Substitutions in a minibinder for a JAB domain-containing protein

The target is a JAB domain-containing protein from Adhaeribacter.

Target sequence: MNKKINTVREIRLQYRSRITREAPVITTSEEAYQVLKNYYDPDYLGIREEIIILYLNNANKVLGVYRGFSGGMTATVVDIRLILAVALKGLSTGIIISHNHPSGSLTASEADKKLTHQLKKAGELFGIKVLDHVIVSPQGTFLSFADEGLL

Starting binder sequence: ELTEEEREELRRNFRLLDERMREFEAKGSDERLTWEVFYDDDGGDAFYRLVFTLIDLDEDEIKIEIIWFLDPDDGVDPKEIAEALAEEIIEVLQ

Computed backbone of the complex, before any changes:
């Protein structure tokens, strides 16, 4: 810590909730969900689709987070080249994909399955594993592709 | 299940994260793409936050945000990783 920002400090002192002091380690779908939920905008969970990607090392420690959305209704920014490029530049060996269903449905669409399959195949060539795809609802529930045998 | 209290806490955390990224490490722009790199180490894990904004022809805004945690054990300069990620993202988005 090299500097304080006076105005932001006053706000922070009243409402401190922190990204943990250690990067989280993820071993279960519930743990993945508990990390993922912090990166979704809670005001938009029922309104628009957002994509969250967690980048992990071989110890399942989170190295970084990708968050994407469009200003248009329902548009989601997903580019397999970008997703894997971030993993390569960040020295990541595992990824968890996530997106929300504003409707609250936890059914994986065919498009969801296709994206997951394509990313999994492309990642294998670079030693990058797709560990899970987690669909999140506005009600605080989720579906894990790994848990459901969809991966 | 999100209770009302949990939802309000998440709103506060999200706003605080966004507001704390006021110290620029780097920024740049191209025709329709802008990017900003922030550093934050107050109260939690230190991280870089990279924010890319693309305006398409219909004036829709596309945002990509990357948070990269600083791990003192990996021996890599986190600023170099952040710059490399920004360069790659810029190249893919063009």
């Amino acid at each position: 810590m090299n500097k304080k920002i006076n105005t932001v400090r006053e706000i922070r002192l009243q409402y401190r909730s922190r990204i943990t002091r250690e990067a989280p380690v993820i071993t279960t779908s519930e743990e993945a969900y508990q990390v993922l939920k912090n990166y979704y905008d809670p005001d938009y969970l029922g309104i628009r689709e957002e994509i969250i990607i967690l980048y992990l090392n071989n110890a399942n420690k989170v190295l970084g987070v990708y968050r994407g959305f469009s200003g248009g209704m329902t548009a989601t920014v997903v580019d397999i080249r970008l997703i894997l490029a971030v993993a390569l530049k960040g020295l990541s060996t595992g990824i968890i994909i996530s997106h929300n269903h504003p409707s609250g449905s936890l059914t994986a669409s065919e498009a969801d399955k296709k994206l997951t399959h394509q990313l999994k195949k492309a990642g294998e060539l670079f030693g990058i594993k797709v560990l899970d795809h987690v669909i999140v609802s506005p009600q605080g529930t989720f579906l894990s592709f790994a848990d459901e045998g969809l991966l | 299940e999100l209770t009302e209290e949990e939802r309000e806490e998440l709103r506060r955390n999200f706003r605080l994260l966004d507001e704390r990224m006021r110290e620029f490490e780097a920024k740049g722009s191209d025709e329709r793409l802008t990017w900003e790199v922030f550093y934050d180490d107050d109260g939690g894990d230190a991280f870089y936050r990279l924010v890319f904004t693309l305006i398409d022809l219909d004036e829709d805004e596309i945002k990509i945000e990357i948070i990269w945690f600083l791990d003192p054990d990996d021996g890599v300069d986190p600023k170099e990783i952040a710059e490399a990620l920004a360069e790659e993202i810029i190249e893919v988005l063009q």

All structures here are predictions, and the binding outcomes are computed from them rather than measured.

The first design makes R11F/E88P in the starting binder, the current lead. Binder R11 lies against target P42 and forms a salt bridge with D43, while binder E88 rests on target A85 and K89. This design is predicted to bind more weakly than the lead. F11 meets target Y39, P88 only grazes target L82, and the binder shifts, shedding contacts along its first helix. Proline may distort the second helix, but the two effects cannot be separated.

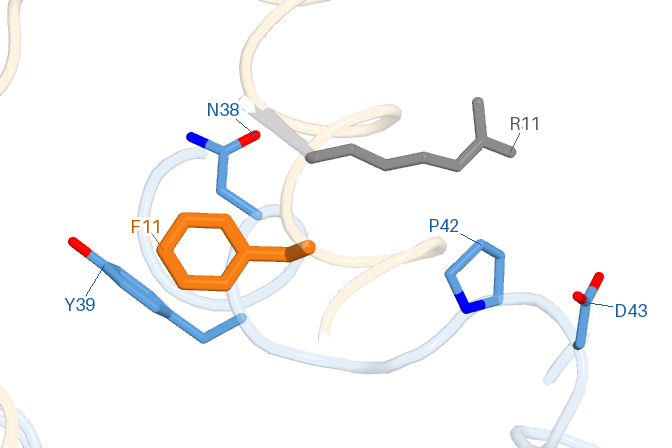
R11F near target N38, Y39, P42 and D43, with the old side chain gray, the new one orange and target residues blue. Each close-up shows one of several predicted models, with close polar atoms joined by dashes; a bond that most other predictions lack is treated as absent in the text.

R11Y/E61Q changes the same arginine along with binder E61, whose backbone hydrogen-bonds to target G71. Against the current lead, the pair loses on predicted binding. Q61 keeps the backbone bond, but Y11 finds no steady partner, and the first helix again leaves target D41, P42 and P138. That shared loss may explain both results at binder position 11.

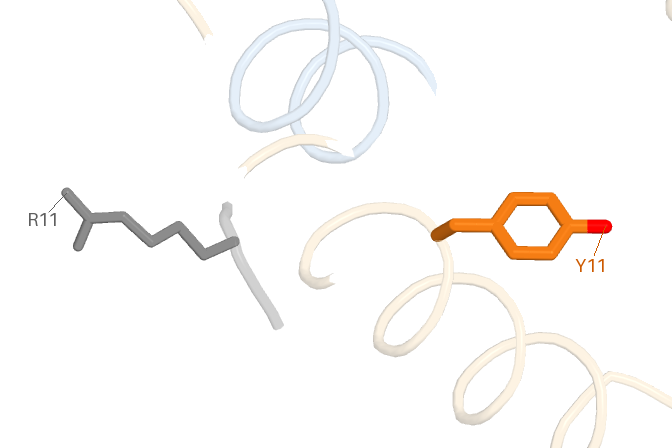
R11Y, with the old binder overlaid on the new pose and no target residue close enough to draw.

R12Q/E19Q alters two residues in the binder's first helix, neither in steady contact with the target. The substitutions are about neutral for predicted affinity. Neither glutamine engages the target. Binder D71 loses its salt bridge to target K61 and binder V92 leaves target L82, suggesting that neither contact is essential here.

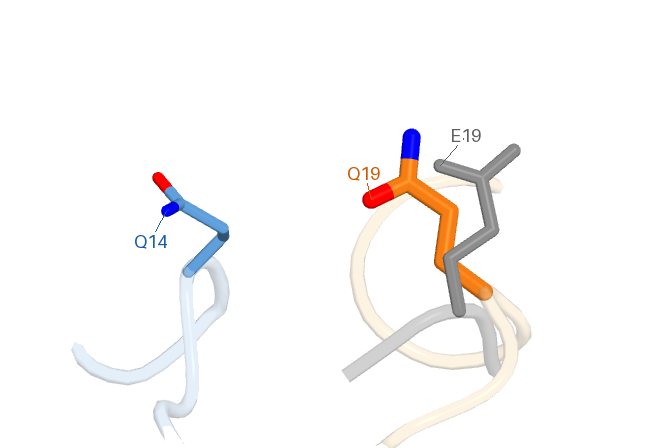
E19Q near target Q14, with the old binder overlaid on the new pose.

E19D/I66A changes binder E19 together with I66, a residue of the third strand that sits against target Y66 and V86. The pair seems to hurt predicted binding severely. The binder cannot be placed reliably, so its new contacts are unknown. Since position 19 tolerated glutamine, the likelier cause is that alanine is too small to cover this hydrophobic patch.

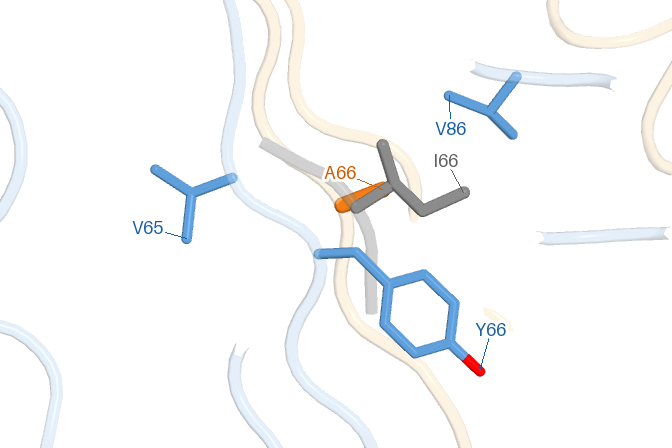
I66A beside target V65, Y66 and V86.

L16A/D71I replaces binder L16, which has no steady contact, and D71, the loop residue paired with target K61. Binding is expected to be weaker than that of the current lead. A16 stays free, while I71 meets target I19 and L63 in a shifted pose. Losing the salt bridge was tolerated earlier, so the shift or the smaller helix residue may also contribute.

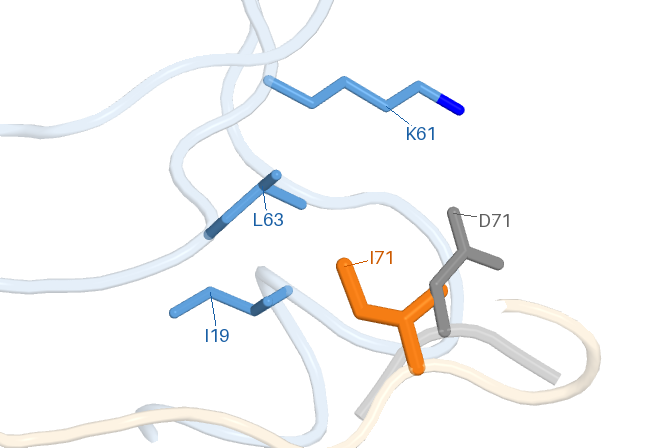
D71I beside target I19, K61 and L63.

In D45S/E88A, the outgoing binder D45 brushes the target stretch from T20 to A23, and binder E88 lies on target A85 and K89. This design wins on predicted binding and becomes the current lead. S45 hydrogen-bonds to the backbone of target R21, and A88 just reaches target A85. The binder moves, bringing its I62 against target S70 and releasing target P42 and P138, so those contacts appear dispensable. The new bond or the small, helix-favoring alanine could account for the gain.

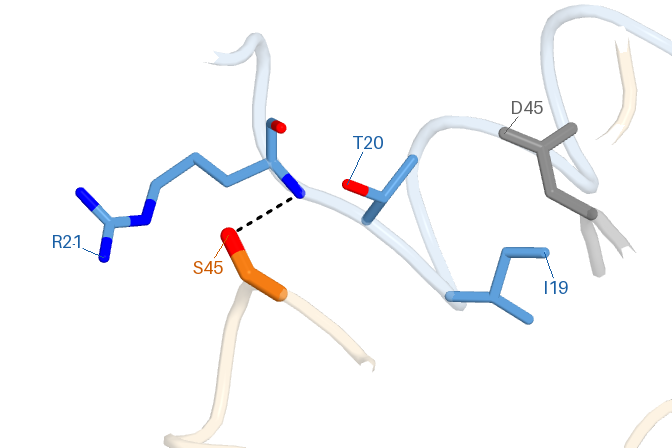
D45S near target I19, T20 and R21, with the old binder overlaid on the new pose.

E4I/S45H replaces binder E4, which lacks a steady partner, and the serine bonded to target R21. The substitutions reduce modelled affinity. I4 makes no lasting contact, and H45 only skims target T20 and R21. The bulkier ring may fit this loop less well than serine.

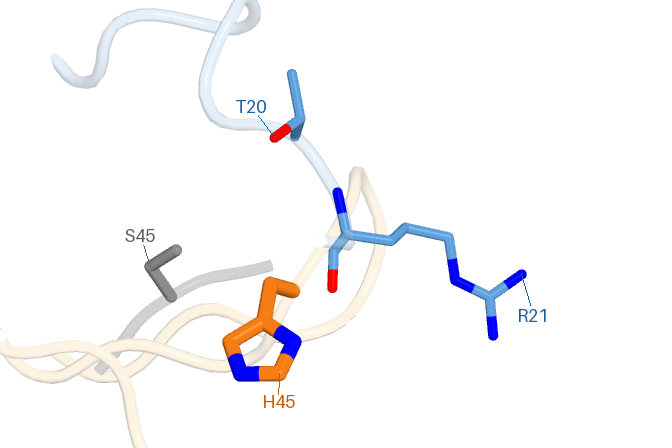
S45H near target T20 and R21, with the old binder overlaid on the new pose.

S45Q/V92D changes that serine again, together with binder V92, which lies against target L82. This combination seems to hurt binding in the prediction. Q45 bonds to the backbone of target A23, and D92 forms a salt bridge with target R81 but approaches target D79. Repulsion between the acids and the lost hydrophobic contact may outweigh the new bonds.

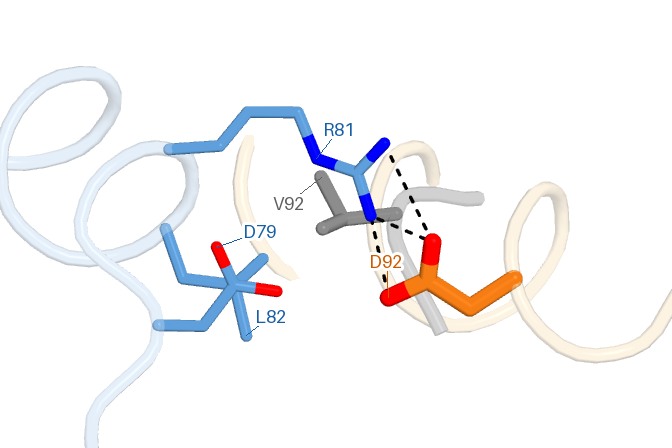
V92D beside target D79, R81 and L82.

W68L/D73Y alters binder W68, nestled among target Y55, L63, G64, V86 and G90, and binder D73, which has no steady contact. The design is predicted to bind far more weakly than the current lead. L68 makes only glancing contact with target L63 and G64, while Y73 finds target R12 and the pose shifts. Leucine probably cannot cover the broad surface that the small glycines leave open to a flat ring.

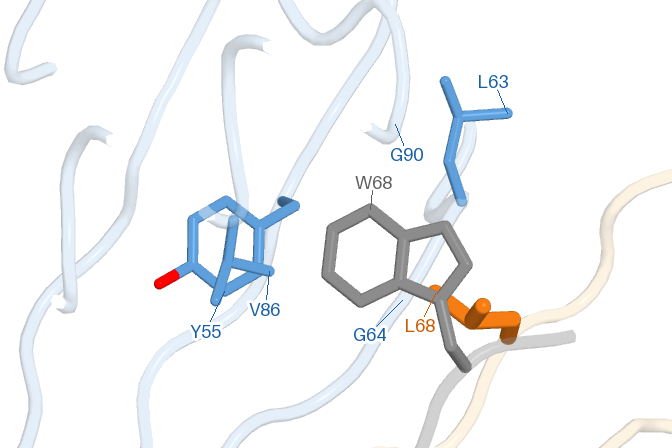
W68L among target Y55, L63, G64, V86 and G90.

L54Y/I66F enlarges binder L54, which grazes target T76, and binder I66, which in this lead rests on target Y66. Against the current lead, it loses heavily on predicted binding. Y54 has no steady partner. F66 reaches target Y66 and V86, but the binder shifts and its W68 parts from target Y55. The extra bulk may unseat the strand, although either ring could be responsible.

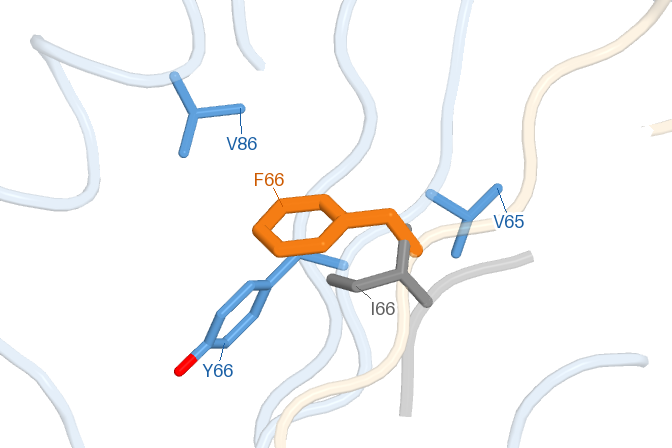
I66F beside target V65, Y66 and V86.

R11A/I67S trims binder R11, now only brushing target I11, and binder I67, which touches target Y39 and pairs its backbone with target V65. Computed affinity is essentially unchanged, and the lead stays. A11 is free, and S67 keeps only the backbone bond, which may matter more than the side chain here. The bond from binder S45 to target R21 also disappears without evident cost.

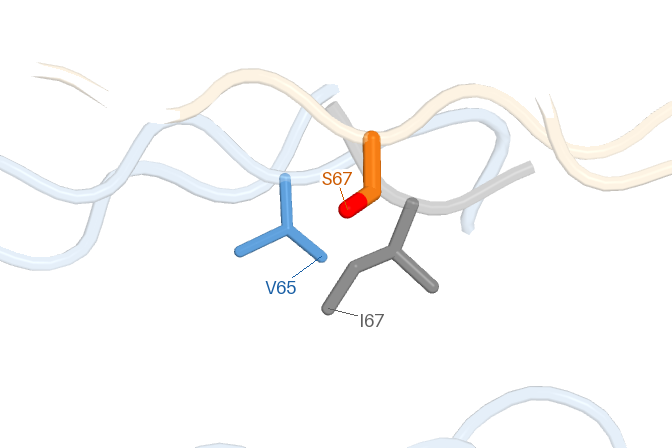
I67S beside target V65, with the old binder overlaid on the new pose.

E61R/I64D changes the binder's third strand, where E61 lightly touches target F69, S70 and G71, and I64 leans on target Y66. The pair seems to help predicted binding and is carried forward in the current lead. R61 remains peripheral, while D64 keeps the contact with target Y66 and adds a hydrogen bond to it. In the adjusted pose, binder I62, E65 and I66 settle against target F69, R67 and L82, respectively. Tyrosine's hydroxyl makes it a plausible partner for aspartate, though neither substitution is tested alone.

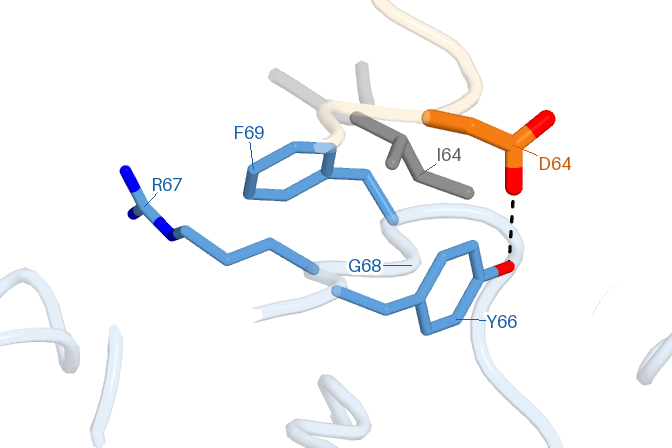
I64D beside target Y66, R67, G68 and F69, with the old binder overlaid on the new pose.

S45K/D74V replaces binder S45, which no longer has a steady contact, and binder D74, which forms a salt bridge with target K61. This binder is expected to bind much more weakly than the current lead. Neither new residue engages the target, and the third strand slips from target L82 and Y39. The missing salt bridge may be the cause, and a lysine near target R21 could add repulsion.

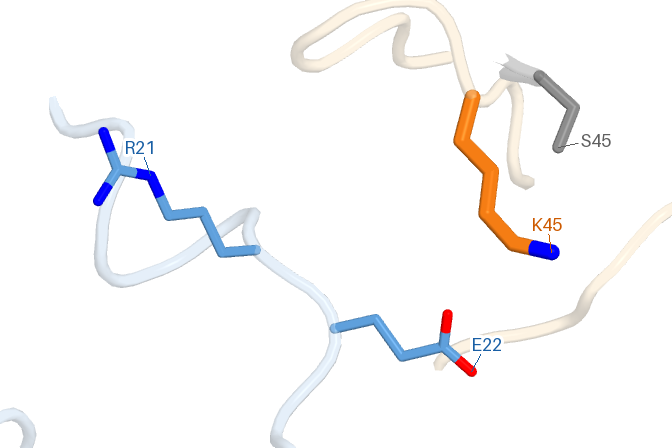
S45K near target R21 and E22.

F38M/W68Y changes binder F38, which touches target Q14, and the tryptophan in the hollow around target G64 and G90. The design roughly ties with the current lead on predicted binding and is not kept. M38 still meets target Q14. Y68 retains the tryptophan's partners and hydrogen-bonds to target S92 and the G90 backbone. Set beside the leucine result, this suggests that the site calls for a large aromatic ring.

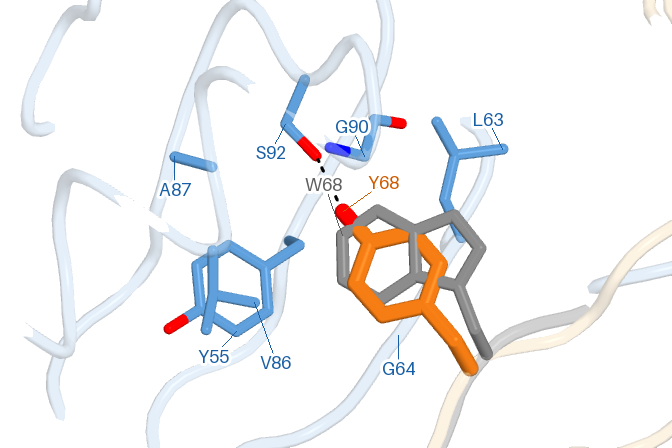
W68Y among target Y55, L63, G64, V86, G90 and S92.

D18E/I55T alters binder D18, which touches target R9, and binder I55, which has no steady contact. The substitutions enhance predicted affinity, and this design becomes the current lead. Neither new residue holds on to the target. As the pose shifts, binder V76 meets target L91, binder I89 meets target V86, and binder F38 leaves target Q14. Direct contacts do not explain the gain, which may come from this reseating.

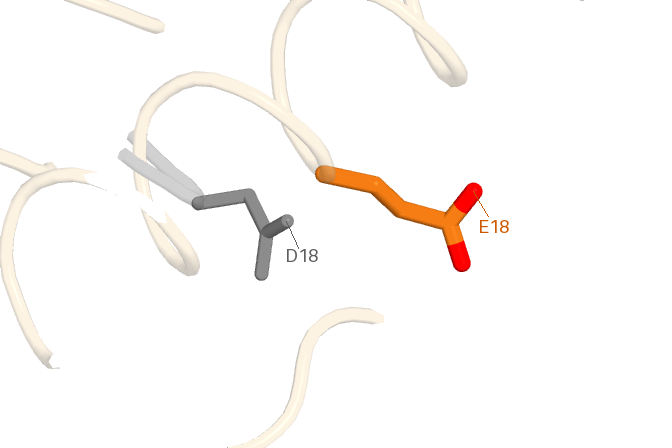
D18E, with the old binder overlaid on the new pose and no target residue close enough to draw.

The best design overall carries D18E/D45S/I55T/E61R/I64D/E88A. Its interface is modelled with confidence, and it is predicted to bind far better than the starting binder.

Final sequence: ELTEEEREELRRNFRLLEERMREFEAKGSDERLTWEVFYDDDGGSAFYRLVFTLTDLDEDRIKDEIIWFLDPDDGVDPKEIAEALAEAIIEVLQ

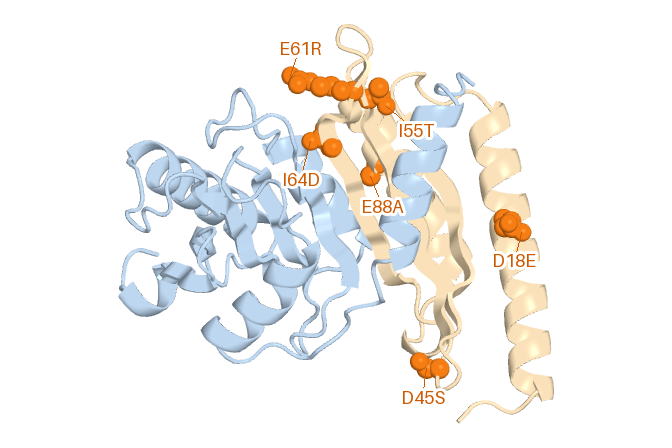
The final complex, with the target pale blue, the binder pale orange and side chains that differ from the start as orange spheres.

The predictions favor a binder strand whose backbone, at K63, E65, I67 and F69, pairs with target F69, R67, V65 and L63. Along that strand they favor tryptophan or tyrosine at position 68 and the mid-sized, hydrophobic isoleucine at 66. Aspartate at 64, tested only alongside R61, appears to suit target Y66. Binder V76, I81, L85, I89 and V92 provide hydrophobic cover around target L82, V86 and L91, and alanine suffices at binder position 88. Acidic side chains meet the target's basic ones: binder E65 with target R16 and R67, binder E36 with target R9, and binder D71 and D74 with target K61.

In the binder, the predictions disfavor alanine or phenylalanine at 66, leucine at 68, proline at 88, aspartate at 92, larger side chains at 45, and hydrophobic replacements for the acids at 71 and 74. Each of these preferences is inferred from substitutions made in pairs.